Side-chain swaps in a minibinder against a Leptospiraceae acetyltransferase

An isoleucine sits between two lysines on one face of a helix in the target, a GNAT family acetyltransferase from Leptospiraceae. It offers a hydrophobic foothold in a highly charged site, and the starting design, a minibinder of 90 residues, covered it with two helices.

Target sequence: MIRDLNESDRNQTIELVNQFYRKVNELELDGLFRIRPRAATKFTDIYFKLIGTGKVYMRGFFEEAELVSLLIGRVEEKPHLEEERSLFIDLAVTKLGKKKKGYMSSLLEDVDLWCKEKCIPAIELRAILQNEEAVKFWDKSSFERFYIRYRKRVL

Starting binder sequence: SKTLAEQIKERLDSNLDPESAYVDGMSSVMFEFEGNEDVENLALDVLFALFSDDYEKALEILNELLAIIEGSSQSEEIIEYVEMLIDVLR

All structures and binding outcomes described here were computed, not measured.

That isoleucine, target I46, lay against binder V23 and M30 from helix 2 and binder L44 and L47 from helix 3. To one side, binder F31, E34 and E40 met the basic stretch of the target from R36 to K42. To the other, binder D45, F48, F51 and D53 followed the target from K49 to K55, while binder residues 15 to 20 faced target R74 through H80. Each design below was made from the best one so far, called the template, and compared with it.

1. The first design combined N15Q, in a binder loop, with F31Y, in helix 2. Under N15Q/F31Y, interaction with the target was predicted to be about the same. Binder F31 had rested against target R36, A39 and K42. The tyrosine stayed against R36 and K42 and formed a hydrogen bond to the backbone of A39. Meanwhile, binder Q15 only grazed target P79, where the asparagine had made closer contact. Both swaps may have been neutral, or a small gain may have offset a small loss. Neither was kept.

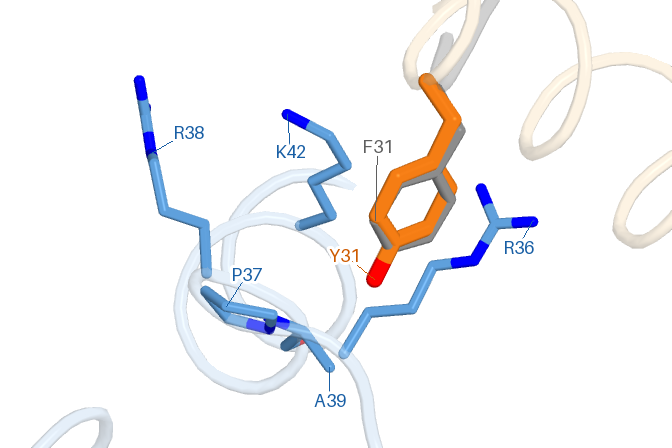
The F31Y swap, with the old side chain in gray, the new one in orange, and target R36, P37, R38, A39 and K42 in blue. The close-ups each come from a single predicted structure, whose polar contacts are dashed; the text goes by what most predictions agree on, which may be fewer bonds.

2. With F51Q in helix 3, binding was expected to fall far below that of the template. Binder F51 had lain against target L50, T53 and K55, with a backbone hydrogen bond to K55. The variant could not be placed reliably on the target, so its contacts are unknown. Glutamine is polar and flexible, and it probably could not replace the broad nonpolar surface that the ring offered to the leucine and to the carbon chain of the lysine. The template kept F51.

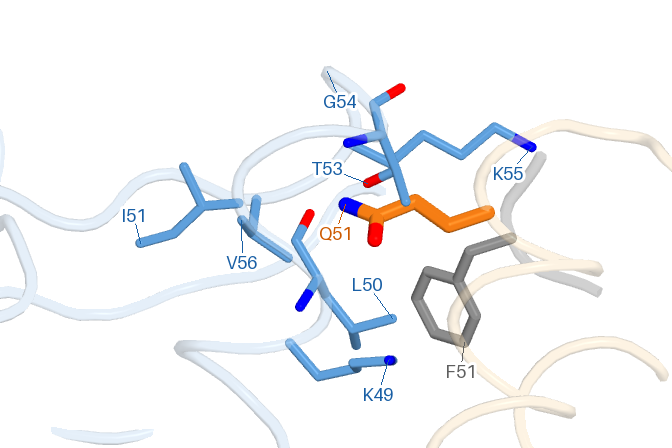
The F51Q swap, laid onto the earlier design's pose, with target residues including L50, T53 and K55.

3. Mutant F31Q, in helix 2, had greatly diminished predicted binding. The phenylalanine's contacts with target R36, A39 and K42 gave way to a model with no dependable binding arrangement. Arginine and lysine are charged only at their tips, and an aromatic ring can lie along their stems or attract the charge with its face. An amide does these things poorly, which may explain why glutamine failed where tyrosine had been tolerated. The swap was dropped.

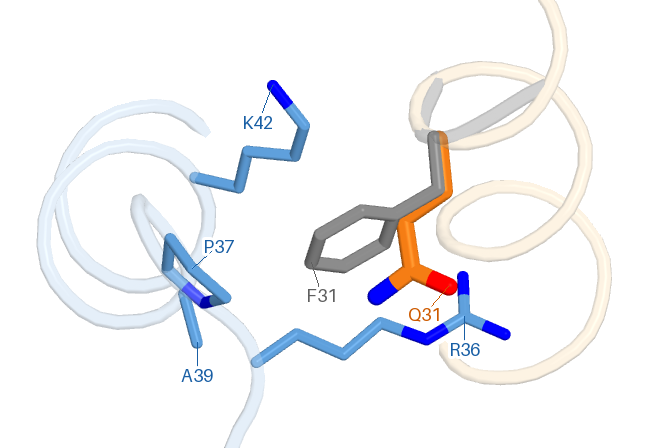
The F31Q swap, superimposed on the earlier design's pose, beside target R36, P37, A39 and K42.

4. Under E19Y/D45W, which altered helices 2 and 3, interaction with the target was predicted to be strongly disfavoured. Binder E19 had sat near the like charge of target E77, and binder D45 had formed a salt bridge with target K49. The modelled complex was too uncertain to locate either new ring. Trading a salt bridge for a bulky tryptophan was a plausible cost, but this design alone could not assign the loss to either swap. The template was unchanged.

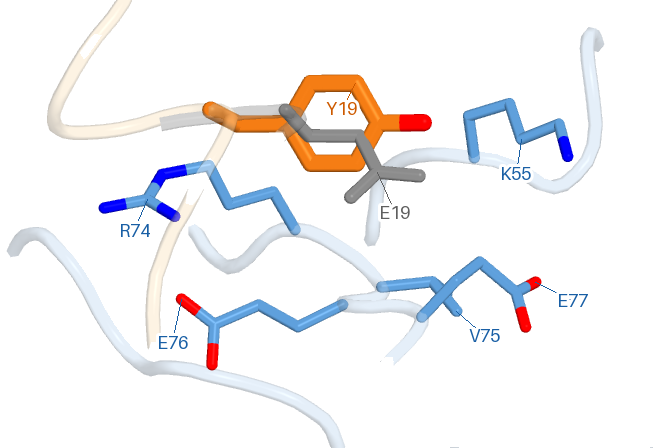
The E19Y swap, shown with target K55, R74, V75, E76 and E77.

5. Once F31L was introduced into helix 2, binding was expected to decrease sharply. No trustworthy placement emerged to show leucine taking over the ring's contacts with target R36, A39 and K42. Leucine is hydrophobic, but it is branched and smaller than phenylalanine. Taken with the glutamine and tyrosine variants, this suggested that binder position 31 needed a flat aromatic ring, and that nonpolar character alone was insufficient. F31 stayed.

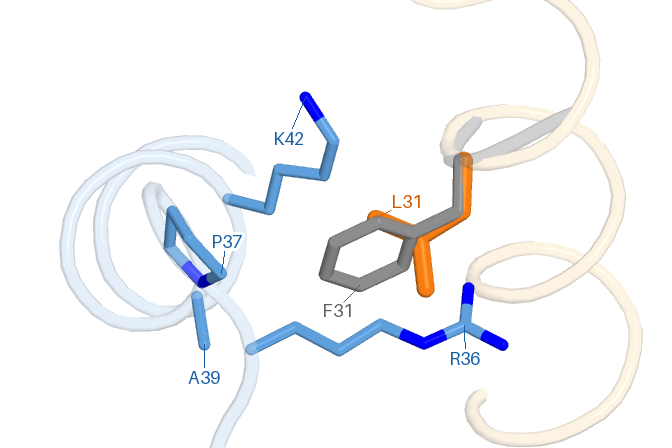
The F31L swap, laid onto the earlier design's pose, near target R36, P37, A39 and K42.

6. Mutant F48R, in helix 3, showed enhanced binding in the prediction. Binder F48 had leaned on target K49, G52 and T53. Arginine kept contact with K49 and T53 and added hydrogen bonds to the backbone of target K49 and I51. Where a helix gives way to a loop, as the target's does here, backbone carbonyls are often free to accept hydrogen bonds from a long donor. That gain apparently outweighed the loss of the backbone hydrogen bond between binder F51 and target K55. This design became the template.

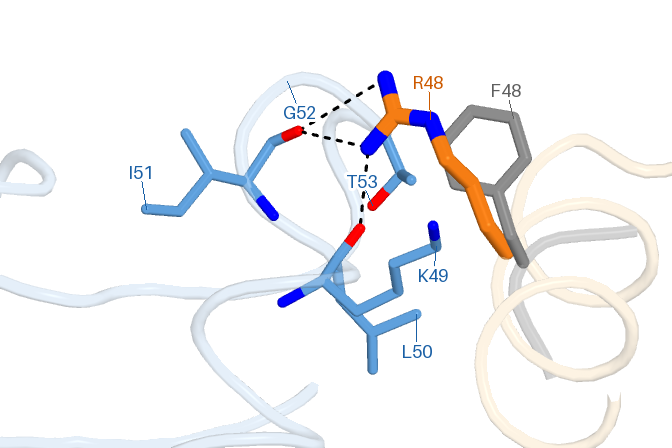
The F48R swap, alongside target K49, L50, I51, G52 and T53.

7. Under M30Y, in helix 2, the computed interaction was heavily disfavoured. Binder M30 had nestled against target K42 and I46. Tyrosine retained K42 but left I46 for target D45, to which it made a hydrogen bond. Nearby, binder V23 also lost target I46, and binder F31 lost target R36 and A39. The larger, stiffer side chain seems to have disturbed the surrounding fit more than a new hydrogen bond could repay. It was not carried forward.

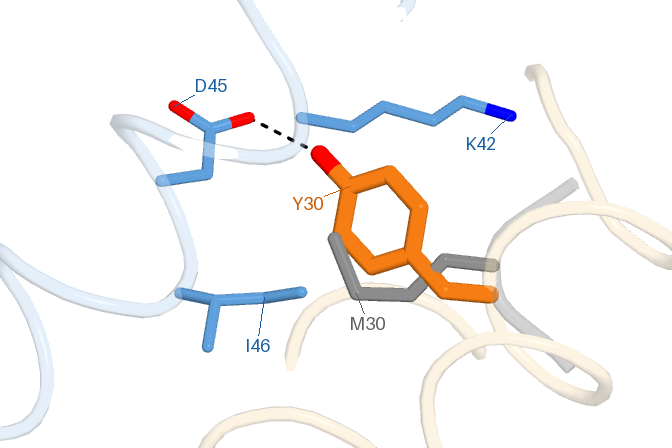
The M30Y swap, with target K42, D45 and I46.

8. With M30F at the same position, binding was expected to drop far below the template's. Like tyrosine, phenylalanine touched target K42 and D45 instead of K42 and I46, and binder V23 and F31 lost the same contacts as before. Since omitting the hydroxyl rescued nothing, the ring itself was the likely problem. Methionine can bend into a space that a rigid ring cannot, and the template retained it.

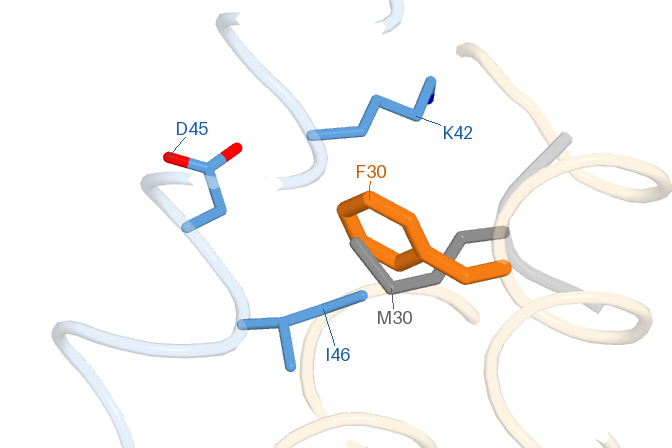
The M30F swap, facing target K42, D45 and I46.

9. Mutant R48E/F51Y, with both swaps in helix 3, had diminished predicted binding. Binder E48 formed a salt bridge with target K49, but gave up the arginine's hydrogen bonds to the target backbone and its contact with target T53. Binder Y51 preserved the ring's contacts with target L50, T53 and K55 and made a backbone hydrogen bond to K55. Elsewhere, binder D17 gained a salt bridge with target R74, and binder E19 no longer sat close to target E77. The arginine's contacts may have been worth more than these gains, although a cost from the tyrosine could not be excluded. Both swaps were discarded.

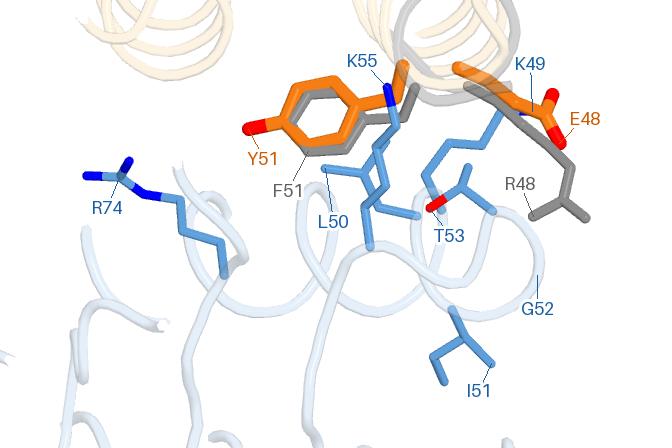
The R48E/F51Y swaps, with target residues including K49, L50, I51, T53 and K55.

10. Under L16E/E19Y, in helix 2 and the loop before it, interaction with the target was predicted to be favoured. Binder L16 had rested on target H80, whereas E16 only brushed target E77 and H80. In this template, binder E19 had a salt bridge with target K55 but lay near the negative E77. Tyrosine hydrogen-bonded to K55 and lay against both residues, plausibly relieving the repulsion. Binder N15 shifted from target P79 to H80, gaining a backbone hydrogen bond, and binder D17 bonded to the backbone of target E77, while binder S20 lost its hydrogen bond to target R74. The credit belonged to the pair, which joined F48R in the template. In hindsight, D45W became the likelier source of trouble in design 4.

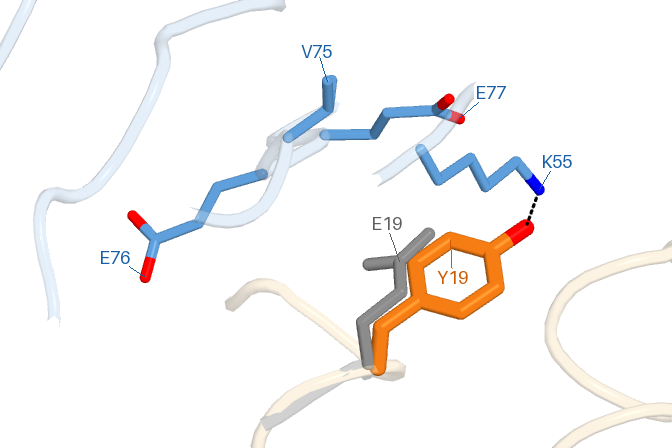
The E19Y swap, next to target K55, V75, E76 and E77.

11. Once R48E/F51L was made in helix 3, binding was expected to decrease greatly. Binder E48 again exchanged hydrogen bonds to the target backbone for a salt bridge with target K49. Binder L51 still touched target L50 and T53 and kept the backbone hydrogen bond to K55, which was present again in this template, but it no longer lay against that lysine. Binder N15 also lost its hold on target H80. The steeper fall than in design 9 hinted that position 51 preferred a ring, though the two templates differed. Neither swap was adopted.

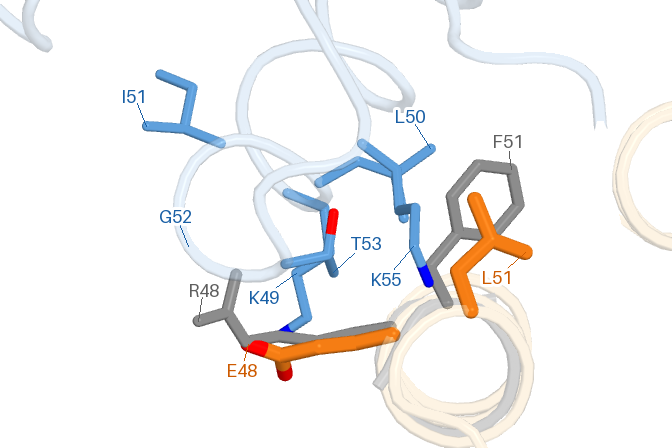
The R48E/F51L swaps, with target K49, L50, I51, G52, T53 and K55.

12. Mutant M30E/L44N, spanning helices 2 and 3, had severely diminished computed binding. Binder M30 had covered target K42 and I46, and binder L44 had covered target D45, I46 and K49. The variant yielded no reliable complex. Placing a charge and a short amide around the central isoleucine probably stripped away its hydrophobic cover, but the share of each swap was unresolved. The template stood.

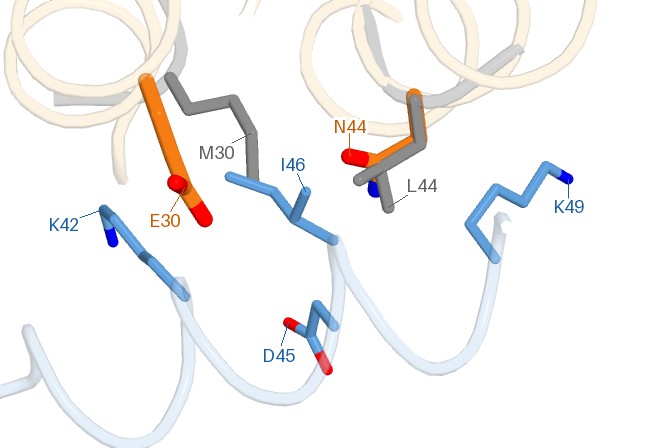
The M30E/L44N swaps, overlaid on the earlier design's pose, with target K42, D45, I46 and K49.

13. Under E16K/D53K, which reversed two charges in binder loops, the interaction was predicted to be strongly disfavoured. Binder position 16 made only glancing contact before and after. Binder D53, however, had formed a salt bridge with target K55, and K53 put a positive charge beside that lysine. Binder Y19 lost its hydrogen bond to the same lysine, and binder N15 and D17 lost contacts too, although S20 regained its bond to target R74. Repulsion at position 53 was the more likely cause, but it was not tested alone. The pair was rejected.

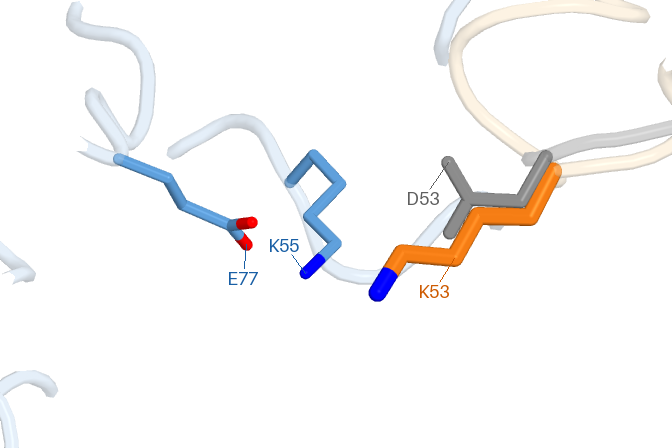
The D53K swap, shown with target K55 and E77.

14. With S20N/M30I in helix 2, binding was expected to decrease relative to the template. Binder S20 had scarcely reached target R74, whereas asparagine hydrogen-bonded to both R74 and E76. Binder I30 contacted target K42 and I46, as methionine had. Binder Y19 lost its hydrogen bond to target K55, and target K42 switched its salt bridge from binder E34 to binder E40. These mixed changes did not clearly explain the decline. The template remained as it was.

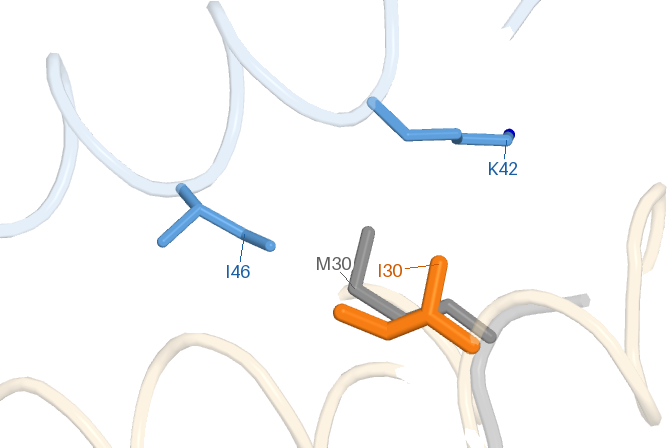
The M30I swap, beside target K42 and I46.

15. Mutant E34D, in the loop between helices 2 and 3, had enhanced predicted binding. Aspartate kept the glutamate's salt bridges with target R38 and K42 and still lay against K42, though no longer against R38. Binder E40 gained a salt bridge with target K42, while also coming near the like charge of target D45. Shortening the side chain by one carbon may have let both binder acids share the lysine. This design became the template.

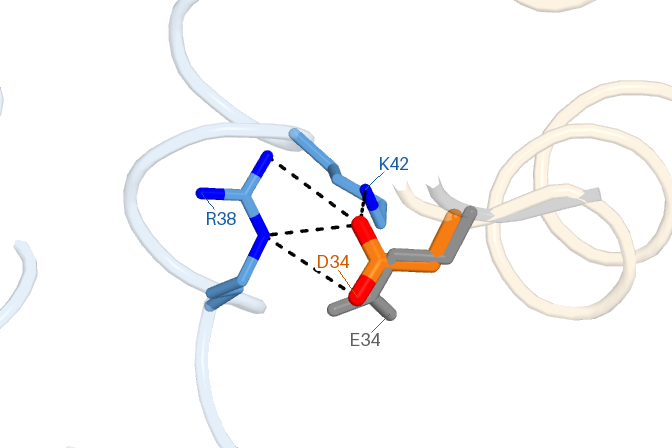
The E34D swap, with target R38 and K42.

The best design overall was design 15, which carried L16E/E19Y/E34D/F48R. It was predicted to bind far better than the start, and its interface was modelled with confidence.

Final binder sequence: SKTLAEQIKERLDSNEDPYSAYVDGMSSVMFEFDGNEDVENLALDVLRALFSDDYEKALEILNELLAIIEGSSQSEEIIEYVEMLIDVLR

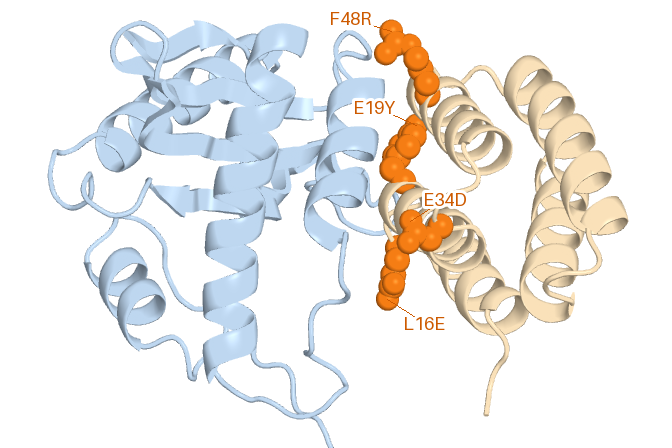
The whole final complex, with the target in pale blue, the binder in pale orange, and the side chains of L16E/E19Y/E34D/F48R as orange spheres.

At the centre, the predictions favoured a nonpolar cover for target I46, supplied by binder V23, M30, L44 and L47, with flexible methionine the best residue tried at position 30. On either side, they favoured aromatic rings: binder position 31 against target R36, A39 and K42, and position 51 against target L50, T53 and K55. At binder position 48, they preferred arginine, which could donate hydrogen bonds to the target backbone.

Around that core, the favoured designs met the target's positive charges with acids, pairing binder D34 with target R38 and K42, binder E40 with K42, binder D45 with K49, and binder D53 with K55. Near target E77, they carried a neutral tyrosine at binder position 19, together with E16. The predictions argued against rings at position 30, leucine or glutamine at 31, and glutamine at 51. On the less direct evidence of paired swaps, they also argued against polar residues over target I46, an acid at binder position 48, tryptophan at 45, and a positive charge at 53.